Redesigning a nanobody against a bacterial SCP2 domain-containing protein

The target is an SCP2 domain-containing protein from bacteria, and the sequence used here may be only one domain of it. SCP2-type domains are best known for binding lipids. The binder is a nanobody, a single antibody domain that contacts its target mainly through three loops, CDR1, CDR2 and CDR3. The structures and the binding effects described here are all computed from models, and none has been tested at the bench.

Target sequence: MALSFPSLEWVEEFKRQINSSEGYKKAGATWTAGPVALIISAKPEIGLNEDWGIWLDLHQGICRDAKRVSFEEAQKAPFCITGGYARWKQVIKKELGPVKGMMQGKLRLKGDLPTIVRYIKASQELVECTTRIETKFLDE

Starting nanobody sequence: QVQLVESGGGLVQAGGSLRLSCAASGFTDEIRVMAWYRQAPGKEREWVAAIQLADGKTKYADSVKGRFTISRDNAKNTVYLQMNSLKPEDTAVYYCYVLQSPEYWGQGTQVTVSA

Structure prediction before any mutation:
């Protein structure tokens, strides 16, 4: 059965896909810069009535925890990436690279850019993990 | 058209020094971060150093920290990599990289460190 993006079930499956990915394990092996938060901005017209944050406790190639957080909690992560639903849908569909999206203003980054340039391959592997989730989008 | 031109590579004895340069042109937006990567034969490309152009903030891979220095000349849209105390394991093709063009890889410049 397809999992709604976003949902608690989707986030749990994302964690499982990250932790089964040899590509991410390798590309993120040296990551010690702390949690990464992803924020999907509210869009009430498709049923997303409040901002929806995903907290990824990434450490040395492993996702130790993945959970829903509020906008305020997400802002506490050293890396926090914010975007509209359509932009995250493009990322999951591999139509928008997340780093390219940040550089084009389509996604907003709170975090250290020089660190991001080191981990471009890791970000690509995380996107690959999302492609392995059977996803149902709210606007389809 | 975006161009990244690396230069300054060559053959050097272990313990020696080289200075690499990268001139960037053809970008329509302000360049924010430039970096050096390297790729040794049979190995994956690896990150070496990065600099944020606005404020000069730098980061280095542990394997080069203390030996390599990345620097900038914003007037020329150029970054440099000063490589001191070179080791044979530093032998690689060195690539300049701009975060705004994540898919672009130039020809690189060869650095060979003999024992």
């Amino acid at each position: 059965m397809a999992l709604s993006f976003p949902s608690l079930e989707w986030v749990e499956e994302f964690k499982r896909q990250i932790n089964s990915s040899e590509g991410y394990k390798k590309a993120g092996a040296t990551w010690t810069a702390g949690p990464v938060a992803l924020i999907i901005s509210a869009k009430p017209e498709i049923g997303l009535n409040e901002d929806w944050g995903i907290w990824l406790d990434l450490h040395q190639g492993i996702c130790r925890d993945a959970k829903r957080v509020s906008f305020e909690e997400a802002q506490k992560a050293p890396f926090c990436i914010t975007g509209g639903y359509a932009r995250w849908k493009q990322v999951i569909k591999k139509e928008l690279g997340p780093v390219k999206g940040m550089m084009q203003g389509k996604l907003r980054l709170k975090g250290d850019l020089p660190t991001i340039v080191r981990y471009i391959k890791a970000s690509q592997e995380l996107v690959e993990c999302t492609t392995r989730i059977e996803t149902k989008f709210l606007d389809e | 058209q975006v161009q990244l031109v690396e230069s300054g590579g060559g053959l050097v004895q272990a313990g020696g020094s080289l200075r690499l340069s990268c001139a960037a042109s053809g970008f329509t937006d302000e360049i924010r971060v430039m970096a050096w990567y390297r790729q040794a034969p049979g190995k994956e490309r690896e990150w070496v150093a990065a600099i944020q152009l606005a404020d000069g903030k730098t980061k280095y891979a542990d394997s080069v920290k203390g030996r390599f220095t990345i620097s900038r000349d914003n007037a020329k849209n150029t970054v440099y990599l000063q490589m001191n105390s070179l080791k044979p394991e530093d032998t690689a093709v060195y690539y300049c990289y701009v975060l705004q063009s994540p898919e672009y890889w130039g020809q690189g410049t060869q650095v060979t460190v003999s024992a």

Numbering runs sequentially along each chain and does not follow an antibody numbering scheme.

The site on the target is mostly helical. Its center is greasy, formed by Val99, Met103, Leu113, Val117 and Ile120, with Pro114 alongside. Charged residues lie around it: Lys26, Lys100 and Arg118 are positive, and Asp112, in a loop, is negative.

In the starting model, the nanobody's CDR3 placed Leu99 against Val99, Met103, Val117 and Ile120, and Tyr97 against Val117 and Ile120. From CDR1, Arg32 lay against Met103 and Leu113, Val33 against Leu113 and Val117, and Ala35 against Val117. From CDR2, Lys57 and Lys59 formed salt bridges with Asp112, while Gln52 touched Pro114. The framework helped too: Glu44 paired with Lys26, Trp47 packed on Arg118, and the Tyr37 side chain hydrogen-bonded to the backbone of Val117. This design was the first baseline. Each variant below was compared with the best design up to that point.

1. The first variant carried R32G + P102I, one swap in CDR1 and one in CDR3. It was predicted to bind much worse, so the baseline stayed as it was. Arg32 had rested on the target's Met103 and Leu113, while Pro102 only grazed Lys100. With both swaps in place, the model gave no trustworthy placement of the nanobody, so no new contacts can be described. Glycine has no side chain to cover Met103 and Leu113, which may have contributed, though the two swaps were not separated.

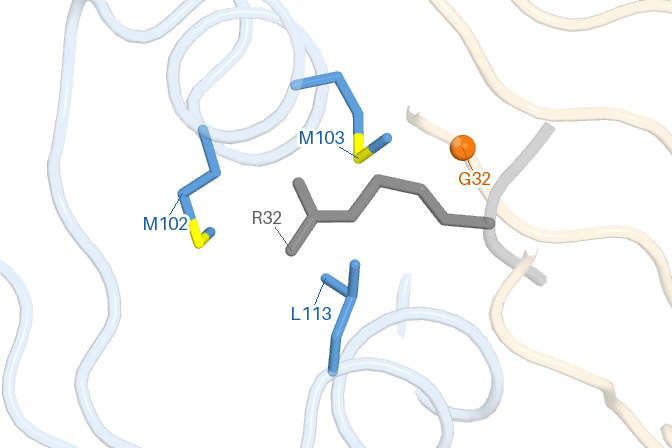
R32G in close-up, with the old side chain in gray, the new one in orange and target residues Met102, Met103 and Leu113 in blue. Only one of the repeated predictions is pictured each time, with dashes for its possible hydrogen bonds; the description keeps to bonds found in a majority of the models.

2. Next came R32S + Q52G + K57S, which shortened one CDR1 and two CDR2 side chains. The combination was predicted to be strongly deleterious, and the baseline was kept. Before the swaps, Arg32 packed on Met103 and Leu113, Gln52 touched Pro114, and Lys57 formed a salt bridge with Asp112. Afterward the modeled binding position was no longer reliable. A likely factor is the lost charge at position 57, since serine cannot pair with Asp112 as lysine does.

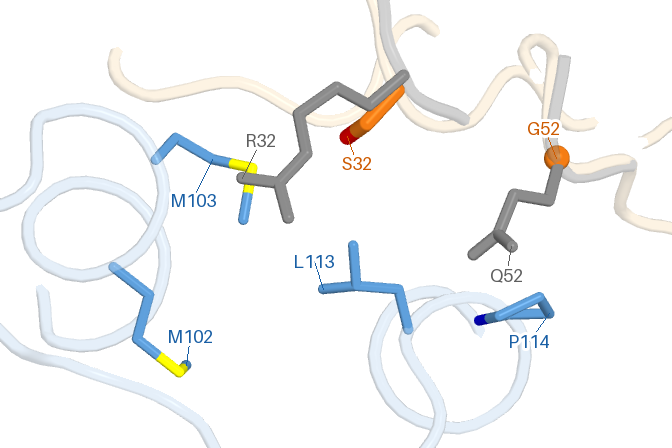
R32S and Q52G laid onto the earlier design's pose, with target residues Met102, Met103, Leu113 and Pro114.

3. R32Y + L99E changed CDR1 and the middle of CDR3. This variant was predicted to destabilize the complex severely, leaving the baseline in place. Leu99 had been surrounded by Val99, Met103, Val117 and Ile120 of the target, and Arg32 had covered Met103 and Leu113. No dependable arrangement replaced these contacts. Glutamate's negative charge is poorly suited to such a greasy setting, which probably explains part of the loss; the effect of tyrosine at position 32 cannot be told apart.

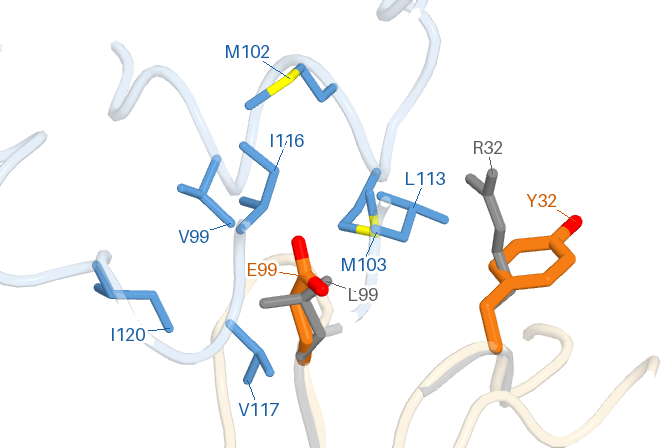
L99E and R32Y laid onto the earlier design's pose, with target residues Val99, Met102, Met103, Leu113, Ile116, Val117 and Ile120.

4. The variant V33L + K59R + Q100M made one swap in each CDR, all fairly conservative. Even so, it was expected to reduce affinity greatly, and the baseline did not change. Val33 had packed on Leu113 and Val117, Lys59 had bridged to Asp112 and touched Pro114, and Gln100 had leaned on Met103. The model lost its confident placement. Arginine keeps the positive charge and methionine is greasy, so the old contacts do not readily explain so large a drop.

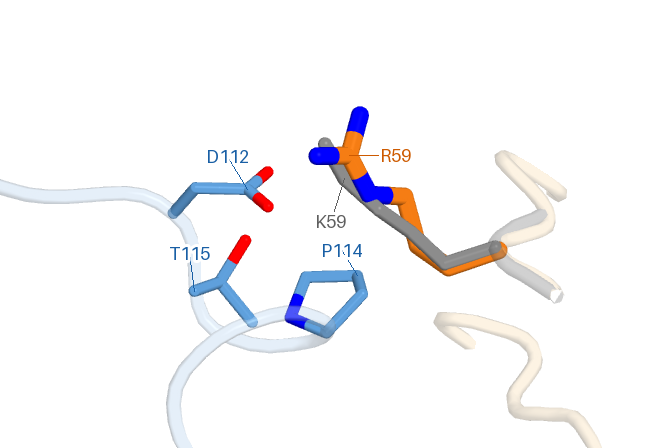
K59R laid onto the earlier design's pose, with target residues Asp112, Pro114 and Thr115.

5. Y97F + P102D altered two CDR3 positions. The pair was predicted to bind better, and it became the new baseline. Phe97 kept the packing on Val117 and Ile120 that Tyr97 had provided. Asp102 packed on Lys100 and formed a salt bridge with it, where Pro102 had made only slight contact. The backbone of Ser101 also gained a hydrogen bond to Gln104, while the packing of Ala35 on Val117 and of Gln100 on Met103 weakened. The new pairing of opposite charges is a plausible source of the gain, but the swaps were made together and their shares are unknown.

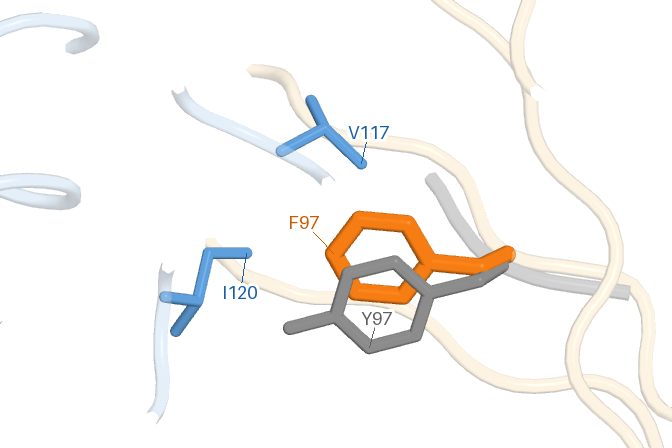
Y97F in close-up, with target residues Val117 and Ile120.

6. On this new baseline, V33F + Q100N + S101Q changed one CDR1 and two neighboring CDR3 residues. The variant was predicted to be strongly deleterious and was not carried forward. Val33 had packed on Leu113 and Val117, the Ser101 backbone had bonded to Gln104, and Gln100 had only brushed Met103. None of these could be traced with confidence afterward. Phenylalanine is much larger than valine, so crowding at position 33 is one possible cause.

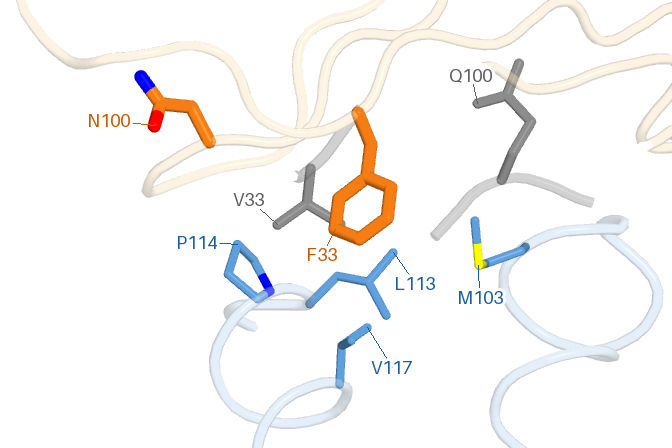
V33F and Q100N in close-up, with target residues Met103, Leu113, Pro114 and Val117.

7. R32L + Q100S + S101P again combined CDR1 with the same stretch of CDR3. It was predicted to bind far worse, so the baseline held. The contacts at stake were Arg32 on Met103 and Leu113, the faint touch of Gln100 on Met103, and the backbone hydrogen bond from Ser101 to Gln104. The model could not place this variant reliably. Leucine could in principle suit a greasy surface, so the contacts at position 32 do not account for the result, and no single swap can be blamed.

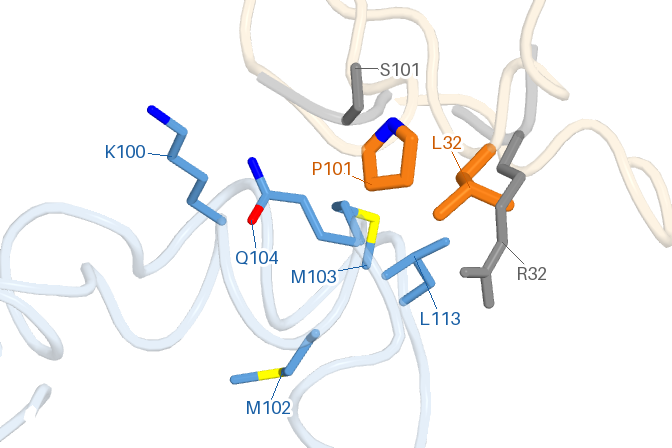
S101P and R32L laid onto the earlier design's pose, with target residues Lys100, Met102, Met103, Gln104 and Leu113.

8. V33L + A35S + A50V made small adjustments in CDR1 and CDR2. Despite their modest size, they were predicted to destabilize the complex markedly, and the baseline remained. Val33 had packed on Leu113 and Val117, Ala50 had touched Pro114, and Ala35 had sat at the edge of contact with Val117. No credible new pose emerged. Two of the swaps added bulk where the nanobody already met the target, so a tight fit may have been disturbed.

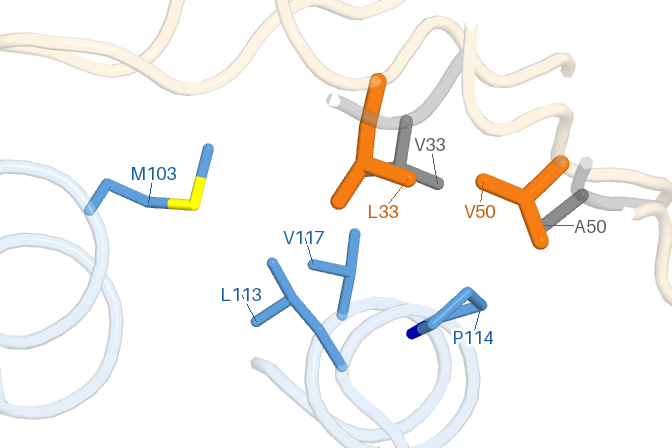
V33L and A50V in close-up, with target residues Met103, Leu113, Pro114 and Val117.

9. Q52F + K57S + F97Y changed two CDR2 residues and returned position 97 to tyrosine. The variant was expected to reduce affinity greatly and was set aside. In the baseline, Gln52 touched Pro114, Lys57 bridged to Asp112, and Phe97 packed on Val117 and Ile120. The model no longer held a convincing arrangement. Loss of the positive charge facing Asp112 is a reasonable suspect, as it was in the earlier variant with K57S, though both carried other swaps.

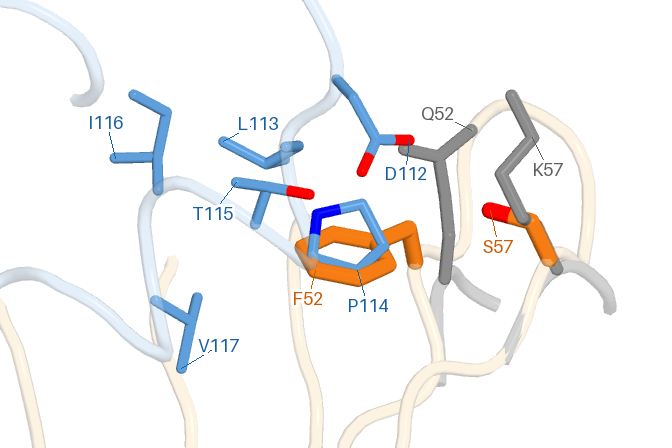
Q52F and K57S laid onto the earlier design's pose, with target residues Asp112, Leu113, Pro114, Thr115, Ile116 and Val117.

10. D29F + Q52L + Q100S placed one swap in each CDR. This variant was predicted to be beneficial, and it replaced the baseline. Leu52 kept the contact with Pro114 that Gln52 had made. Ser100, like Gln100, scarcely reached Met103, and position 29 had no lasting target contact before or after. Elsewhere, Leu99 added packing on Leu113. A greasy leucine suits Pro114 better than polar glutamine, which may have helped, but the contacts do not show how the three swaps shared the gain.

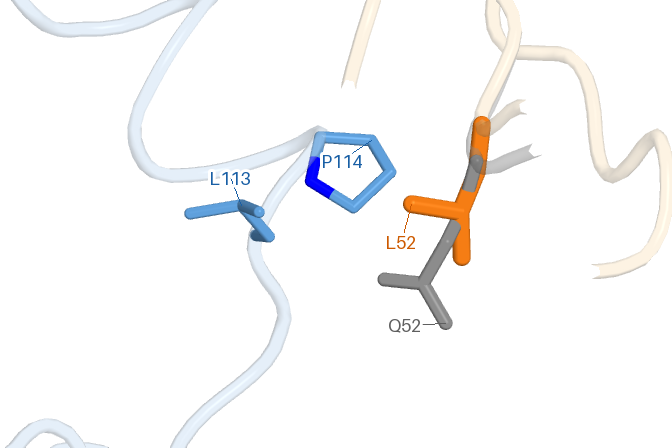
Q52L in close-up, with target residues Leu113 and Pro114.

11. L52T + L99N + D102L acted on CDR2 and CDR3. It was predicted to bind much worse, and the baseline was retained. Leu52 had packed on Pro114, Leu99 on Val99, Met103, Leu113 and Val117, and Asp102 had formed its salt bridge with Lys100. The modeled complex lost its definition. The variant put a polar residue in the greasy center and removed the charge facing Lys100, and either change could plausibly be costly.

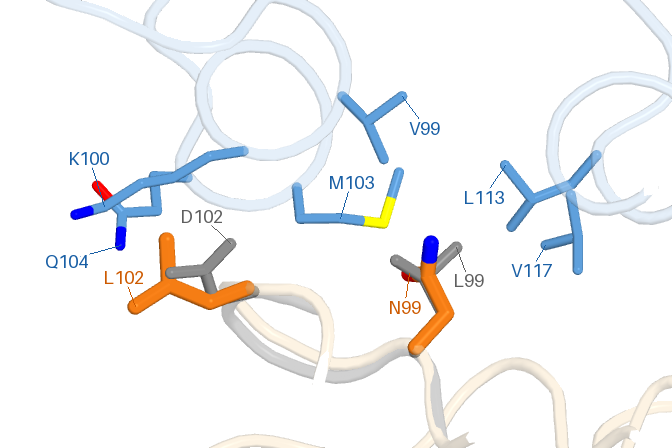
L99N and D102L laid onto the earlier design's pose, with target residues Val99, Lys100, Met103, Gln104, Leu113 and Val117.

12. V33P + L52V + L99D touched all three CDRs. The outcome was predicted to be severely deleterious, with no change to the baseline. Val33 had packed on Leu113 and Val117, Leu52 on Pro114, and Leu99 on Val99, Met103, Leu113 and Val117. Their replacements had no trustworthy pose. As with glutamate earlier, a negative charge at position 99 would face mainly greasy residues, a likely though unisolated cause.

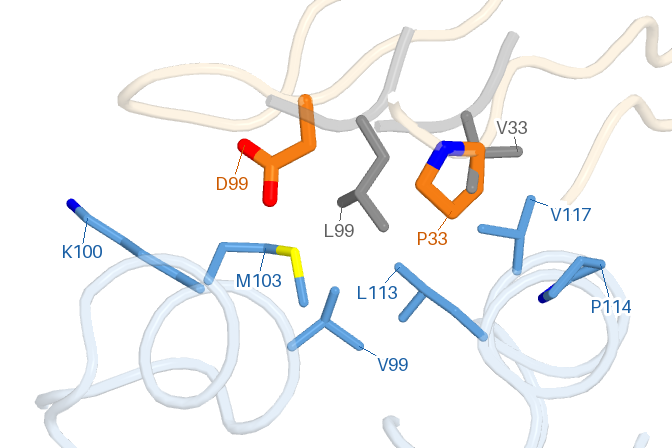
L99D and V33P laid onto the earlier design's pose, with target residues Val99, Lys100, Met103, Leu113, Pro114 and Val117.

13. R32E + D55G + S101D changed one residue in each CDR. This variant was predicted to destabilize the complex strongly and was dropped. Arg32 now packed on Leu113 alone, the Ser101 backbone bonded to Gln104, and Asp55 had no steady contact with the target. The model found no firm placement. Glutamate is shorter than arginine and offers less hydrocarbon to cover Leu113, which may be part of the explanation.

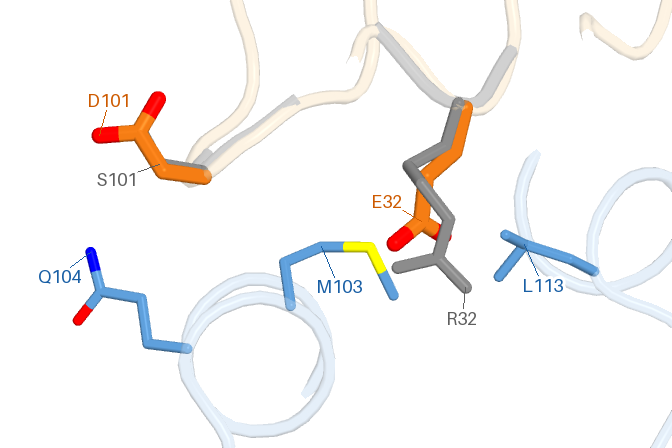
R32E and S101D laid onto the earlier design's pose, with target residues Met103, Gln104 and Leu113.

14. F97W + S101T made two swaps in CDR3. They were expected to reduce affinity greatly, so the baseline stood. Phe97 had packed on Val117 and Ile120, and the Ser101 backbone had held its hydrogen bond to Gln104. Neither contact could be confirmed afterward. Tryptophan is aromatic like phenylalanine but larger, so it may not have fitted the same space.

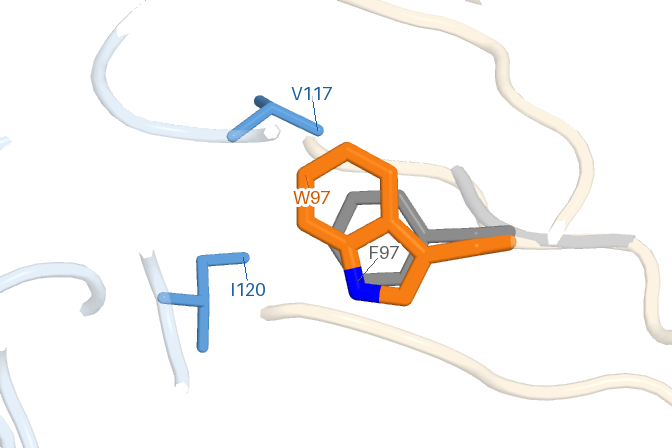
F97W laid onto the earlier design's pose, with target residues Val117 and Ile120.

15. S100V + S101N changed two adjacent CDR3 residues. The pair was predicted to bind far worse, and the baseline was unchanged. Ser100 had barely met Met103, while Ser101 had contributed a backbone hydrogen bond to Gln104. The model again gave no reliable pose. Contacts this few do not explain so large an effect.

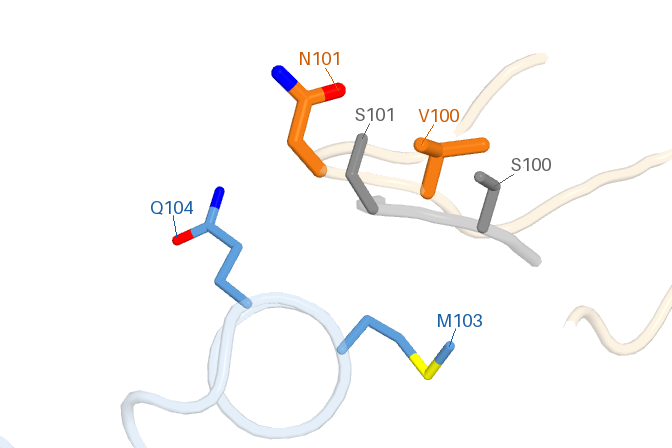
S101N and S100V in close-up, with target residues Met103 and Gln104.

The best design overall was therefore the variant from trial 10, which carries D29F + Q52L + Y97F + Q100S + P102D relative to the start. It was predicted to bind far better than the starting nanobody, although confidence in its modeled interface is only moderate.

Final nanobody sequence: QVQLVESGGGLVQAGGSLRLSCAASGFTFEIRVMAWYRQAPGKEREWVAAILLADGKTKYADSVKGRFTISRDNAKNTVYLQMNSLKPEDTAVYYCFVLSSDEYWGQGTQVTVSA

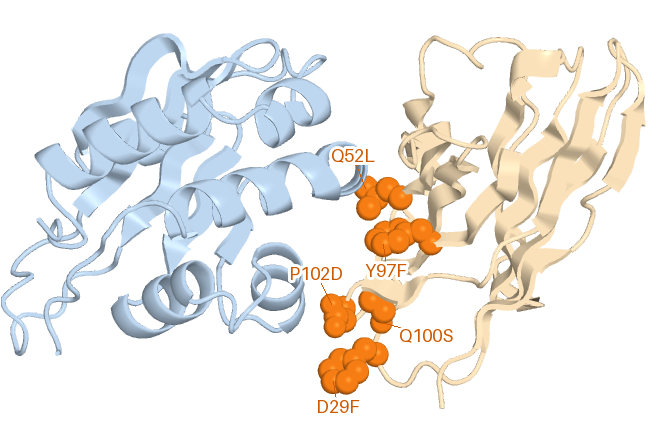
The whole final complex, with the target in pale blue, the binder in pale orange and the side chains that differ from the start as orange spheres.

What this target wants from a binder, according to the predictions, is a greasy center with well-placed charges around it. Position 99 in CDR3 carries much of that center. Leucine suits Val99, Met103, Leu113 and Val117, and every variant with a charged or polar residue there did badly, though always alongside other swaps. Position 97 favors an aromatic side chain against Val117 and Ile120. Phenylalanine is in the best design, while tyrosine was used at the start and tryptophan appeared only in a variant that failed. In CDR1, valine at position 33 is the safest choice, since leucine, phenylalanine and proline all came with large losses. At position 52, leucine offers a greasy contact for Pro114.

The charges should complement the target. Lysines at 57 and 59 face Asp112, Asp102 faces Lys100, and Glu44 faces Lys26. Removing the charge at 57 or 102 went with poor predictions, but never as the only change. Arg32 is best kept, as all five replacements tried there coincided with large losses. The same caution applies to Ser101, whose backbone bonds to Gln104, even though its side chain has no listed role.

The predictions therefore favor avoiding charge or polarity at position 99, extra bulk at position 33, and loss of the charges that face Asp112 and Lys100. Because no swap was tested alone, these are working preferences, and single-residue variants would be the way to sharpen them.